# Substitutions in a nanobody against a Nocardia DUF5753 protein

The target was a DUF5753 domain-containing protein from Nocardia, possibly a single domain of it.

Target sequence: MTYTQWQEMCATGLAPLQRSLITEEARDRLNRTWQPDIIIGLLQTEAYARAILSACIAVLDLPNDLEETVSARMERQRLLDEDGRSFRFLIGEAALWRTVGTPAVMAEQLERLHDATANPRVSLGIVPLAAEYRAPANGFVIQDSRVVSTETVGGEIVSDQPADIALHEKTFEILENQAVYDAKAKDLIGKVRAFHLTR

Starting nanobody, numbered sequentially along the chain: QVQLVESGGGLVQPRGSLRLSCAASGFTFSTYLMSWYRQAPGKEREMVSTITAKYGITNYSDSVKGRFTISRDNAKNTVYLHMNSLKPEDTAVYYCNAGGSGGGPWGQGTQVTVSS

Predicted structure:
Amino acid sequence: MTYTQWQEMCATGLAPLQRSLITEEARDRLNRTWQPDIIIGLLQTEAYARAILSACIAVLDLPNDLEETVSARMERQRLLDEDGRSFRFLIGEAALWRTVGTPAVMAEQLERLHDATANPRVSLGIVPLAAEYRAPANGFVIQDSRVVSTETVGGEIVSDQPADIALHEKTFEILENQAVYDAKAKDLIGKVRAFHLTR
Amino acid sequence: QVQLVESGGGLVQPRGSLRLSCAASGFTFSTYLMSWYRQAPGKEREMVSTITAKYGITNYSDSVKGRFTISRDNAKNTVYLHMNSLKPEDTAVYYCNAGGSGGGPWGQGTQVTVSS
């Protein structure tokens, strides 16, 4: 298990990190991602990504390479179209409600999210706000059964320890069992999108 | 390419039992949540049960809870639905699905008919 501070990892900006994620994510065929309160990066619109990455640069006092960083995040999404890959995404309902950028940015983002499962490589589940609390779960990414990555305020935690991987896999399955899919997920997305459009 | 082949359906009397099977191929079965859905004549396809990949966490619709049991055999790439105490309301075509999506692809399904 390693913890790396953001200042060390991003000393020359966020864009090198975004580009390294392209390489790292290309190594594995199955991506399992849980995000409780933000839209998963591979599903972000450019406007949503810009708002998130701008906030990260500001909060962390990083070199401002926003345009290059946004471009790299959008390029990263090409992985969704590569044969032999599978993406299993779980998002907390809170991510639909929490404003990133503006209501218009959120409405556009939710429209993309509504259509995400048109891609046969993408599974999208939404854990409802009313779901019983069954697992303590910060956001994380599991790549195959090889490595787990977690972002904190201060930095990134990466573990290849079998016990850590197993615990994250179990936690993912608990959340997966609580999630709604397909028509129920699309109805929920549409409801929240309508809220943003009228607020 | 994902392929899902359901079997084990048939005609059964009320309070009878059946065991459905779904053979899967074209993906890494052992890492996917598996589901059973059913569609009665004139109704929307509905979720019946789910089972997660490694830890086998199950969920059931209220209408089948306590009567149906989902299980899986990752070595055989197969998911099962053990149906007990069958009712006429359980009459439907039963389908399995991978990944919890409830979207396609769908196989032909297997017909379960509970006759009075």

All structures and binding effects described here were computed, not measured.

## G103R

G103R, in CDR3, was predicted to be tolerated, leaving the starting design as the running best. The glycine had only grazed target D182, whereas arginine lay against target T117 and hydrogen-bonded to the backbones of T117 and V122. Binder T50 gained a hydrogen bond to target N177, but binder G99 lost its backbone bond to target S123, so gains and losses may have cancelled.

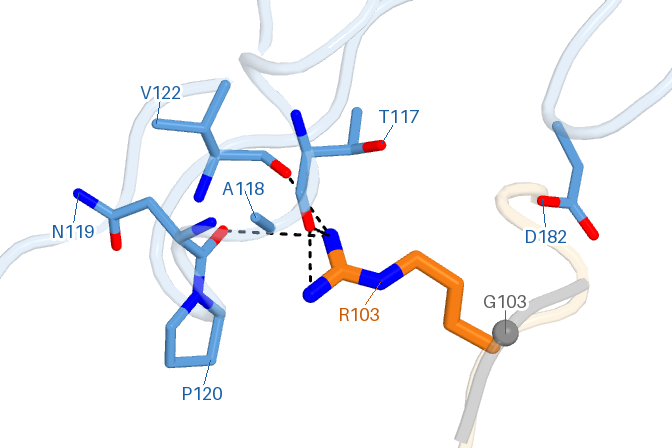
G103R near target T117, V122 and D182, with the old residue gray, the new one orange and the target blue. Here and below, any dashes link polar atoms that lie close in one sampled model; the text counts only contacts that most of the models share.

## G102H

The neighbouring substitution G102H made no appreciable predicted difference and was set aside. Glycine's backbone hydrogen bond to target D182 disappeared, histidine found no steady partner, and binder G99 again let go of target S123. Neither bond seemed essential in this background.

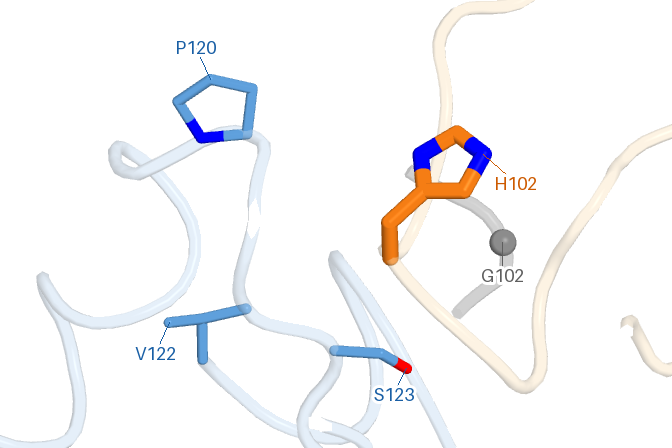
G102H near target P120, V122 and S123, with the old binder laid onto the new pose.

## G100Y

Tyrosine at CDR3 position 100 was also predicted to be tolerated, and the running best stood. Where glycine had brushed target Y181 and D182, the ring packed against E176 and Y181. That extra contact may have been offset by the loss of hydrogen bonds from binder Y32 and G99 to target S86 and S123, respectively.

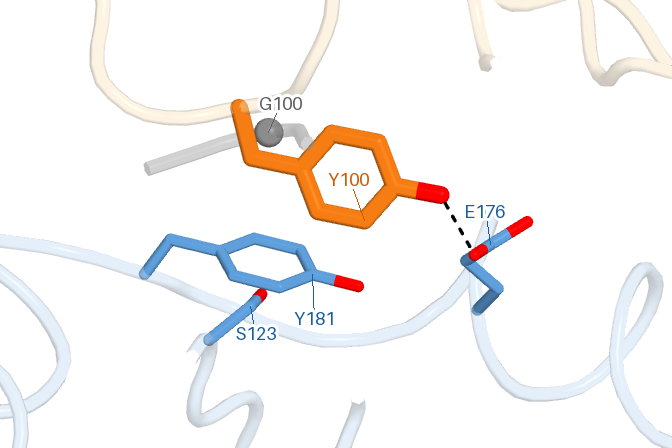
G100Y with target S123, E176 and Y181.

## G100P

G100P was predicted to be advantageous and became the running best. Proline rested against target Y181, and the mutant gave up the same two hydrogen bonds as G100Y. Since tyrosine had also reached Y181 without benefit, packing alone was an unlikely explanation. Proline restricts the backbone, and it may have steadied this glycine-rich loop in a shape that suited the target.

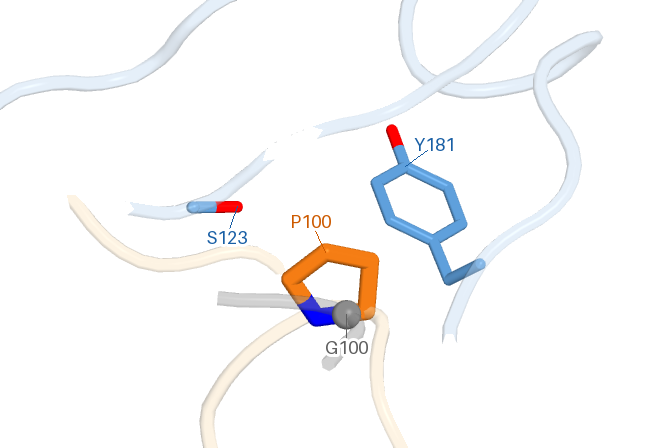
G100P with target S123 and Y181.

## G56K

In CDR2, G56K was predicted to be neutral and was not kept. Lysine, like glycine, made only glancing contact with target E173. A positive charge near this acidic residue formed no salt bridge and apparently added nothing.

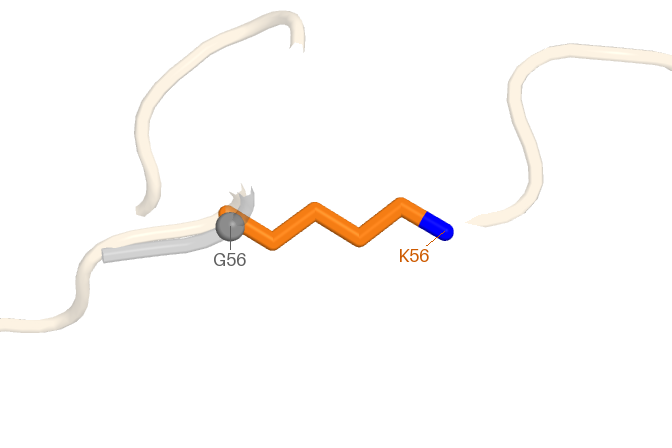
G56K, with no target residue close enough to be drawn.

## K54R

Conservative as it looked, K54R was predicted to be damaging and was dropped. Both side chains at this CDR2 position formed a salt bridge with target E169, and both residues kept a backbone hydrogen bond to target E173. The contacts therefore did not explain the preference for lysine.

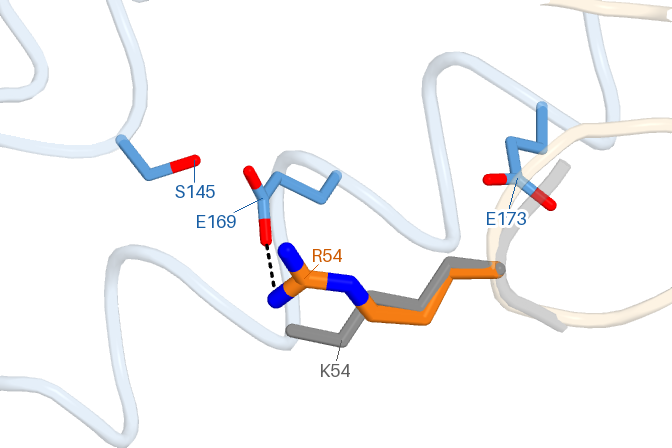
K54R with target S145, E169 and E173.

## G103N

G103N was predicted to be advantageous, and it joined G100P in the running best. In this background the glycine had no steady target contact, and asparagine only skimmed target D182. So light a touch hardly accounted for the gain, which may instead have come from a change in the conformation of CDR3.

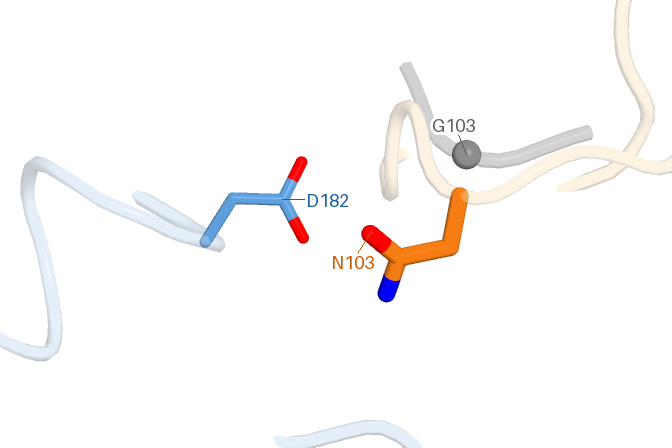
G103N beside target D182.

## I57Q

The CDR2 substitution I57Q was predicted to be severely damaging and was discarded. Isoleucine had packed against E173, I174 and N177 on a target helix, while glutamine reached only I174 and N177. A polar amide was probably a poor cover for the hydrophobic side chain of I174.

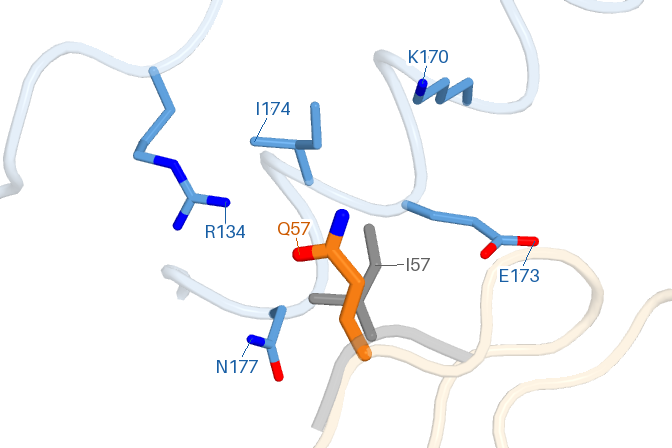
I57Q with target E173, I174 and N177.

## S101I

Heavy damage was also predicted for S101I, in CDR3, so serine stayed. Its hydrogen bond to target D182 gave way to isoleucine packing on target S123, and binder G102 lost its backbone bond to D182 as well. New hydrogen bonds from binder T50 and T58 to target N177 did not compensate. The loop seemed to need the small hydroxyl-bearing residue to engage the aspartate.

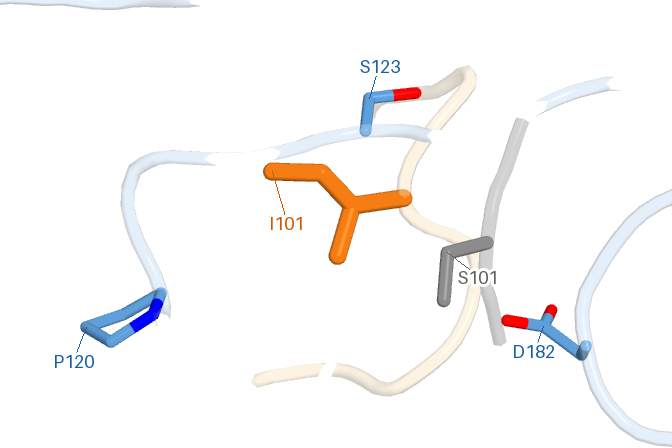
S101I with target P120, S123 and D182.

## N103L

N103L was predicted to be damaging, and asparagine was retained. Leucine had no lasting contact where asparagine had grazed target D182. Binder G102 lost its backbone hydrogen bond to D182, although binder T58 gained one to target N177. A hydrophobic group with nothing to bury against may have unsettled the loop.

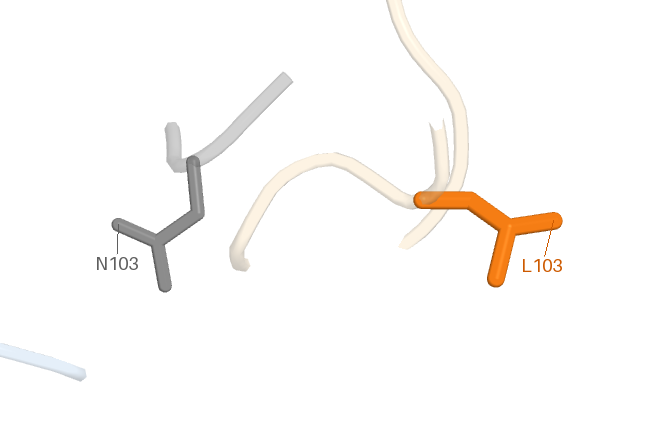
N103L, with the old binder laid onto the new pose and no target residue close enough to be drawn.

## T52F

T52F, in CDR2, was predicted to be strongly damaging and went no further. Threonine had both packed against target E173 and hydrogen-bonded to it. The mutant could not be placed confidently on the target, so its contacts were unknown. Phenylalanine lacks the hydroxyl and was plausibly too bulky to sit so near the helix.

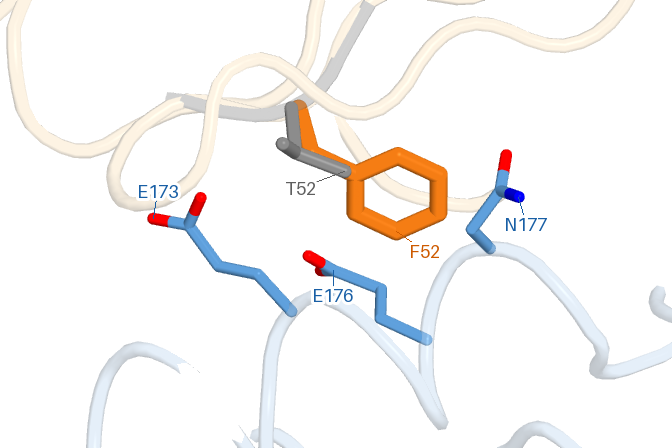
T52F laid onto the earlier design's pose, with target E173, E176 and N177.

## I57V

Removing a single carbon with I57V was predicted to be highly damaging, and the running best was unchanged. Of isoleucine's target partners, E173, I174 and N177, valine kept only I174. Binder T50 gained a hydrogen bond to N177 and binder T52 packed against it, without rescuing the mutant. Hydrophobicity alone seemed insufficient here, and reach probably mattered too.

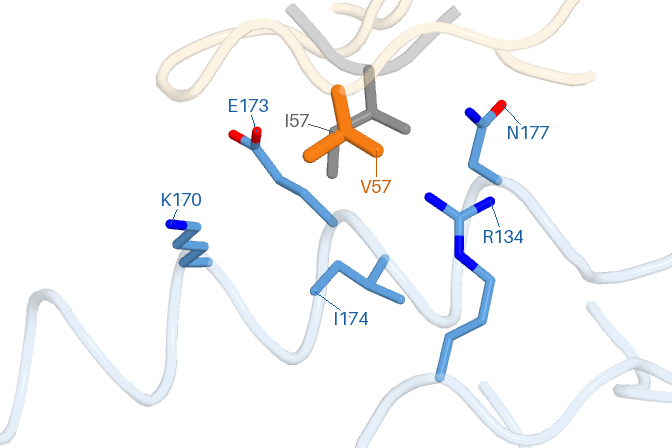
I57V with target E173, I174 and N177.

## P100E

P100E was predicted to be very damaging, so proline remained. Proline had packed on target Y181, but the glutamate mutant yielded no reliable docked structure. The substitution would have freed the backbone and brought a negative charge near target E176 and D182, either of which could have contributed.

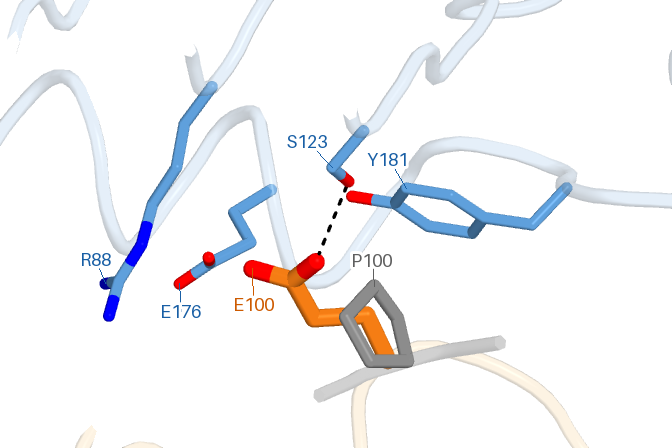
P100E with target R88, S123, E176 and Y181.

## T58A

The prediction for T58A, in CDR2, was damaging, and it was not carried forward. Threonine and alanine each made only marginal contact with target N177, which left the loss unexplained. Threonine's branched side chain may have supported the local backbone.

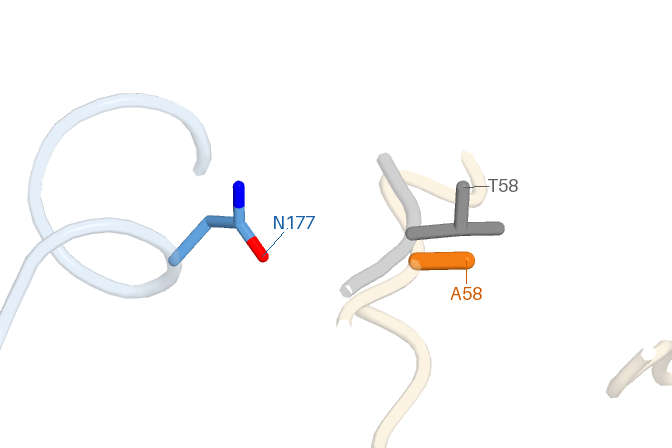
T58A beside target N177.

## I57L

I57L was predicted to be advantageous and was added to the running best. Leucine packed on target I174 and N177, giving up isoleucine's contact with E173. Binder N59 gained hydrogen bonds to both the backbone and the side chain of N177, while binder Y55 stopped packing on target E169.

Glutamine had touched the same residues as leucine, so losing E173 could not by itself explain that earlier result. The position seemed to favor a nonpolar side chain longer than valine, and leucine's branching may have let N59 approach the helix.

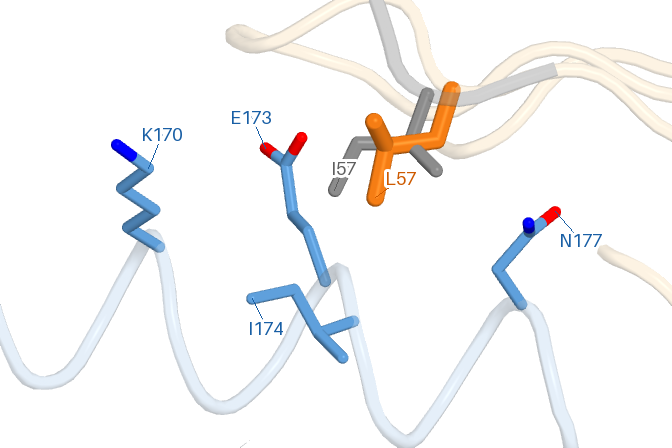
I57L with target K170, E173, I174 and N177.

## P100G

The reversion P100G was predicted to be damaging, and the running best kept its proline. Packing on target Y181 dwindled to a light touch. Binder G99 regained its bond to target S123, and binder N103 bonded to the backbone of target T117. However, binder Y55 lost its hydrogen bond to the target A166 backbone, N59 its bond to the N177 side chain, and S101 its bond to D182. These scattered losses fitted the idea that proline steadied the whole pose.

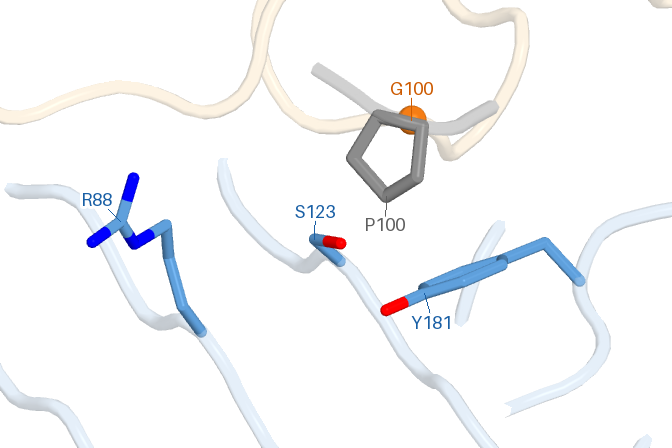
P100G with target R88, S123 and Y181.

## The best design

The best design carried I57L/G100P/G103N. It was predicted to bind far better than the starting nanobody, and its interface was modelled with confidence.

Final sequence: QVQLVESGGGLVQPRGSLRLSCAASGFTFSTYLMSWYRQAPGKEREMVSTITAKYGLTNYSDSVKGRFTISRDNAKNTVYLHMNSLKPEDTAVYYCNAGPSGNGPWGQGTQVTVSS

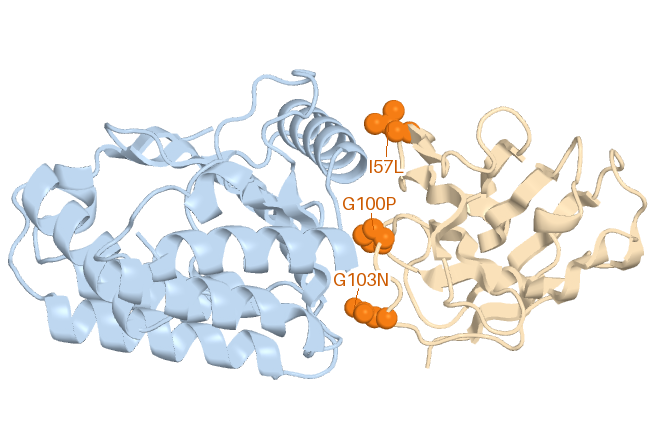
The whole final complex, with the target pale blue, the binder pale orange and the side chains that differ from the start as orange spheres.

## What the predictions favored

The interface centred on CDR2 lying along the target's helical residues from A166 to N177. There the predictions favored a small hydroxyl-bearing residue at binder position 52 for target E173, lysine at 54 for E169, leucine at 57 over I174 and N177, and threonine at 58. Binder Y55 engaged target A166, K170 and E173, and binder N59 bonded to N177. In CDR1, Y32 and L33 packed on target R88 and E176, respectively. These last four binder positions were never varied.

In CDR3, the predictions favored proline at 100 against target Y181, serine at 101 bonded to target D182, and asparagine at 103, just beyond the G102 backbone bond to D182.

The choices to avoid were an aromatic ring at 52, arginine at 54, a short or polar side chain at 57, alanine at 58, glutamate or a return to glycine at 100, and large aliphatic residues at 101 or 103. Additional contacts alone did not reliably improve predicted binding, and side-chain shape and loop conformation appeared to matter at least as much.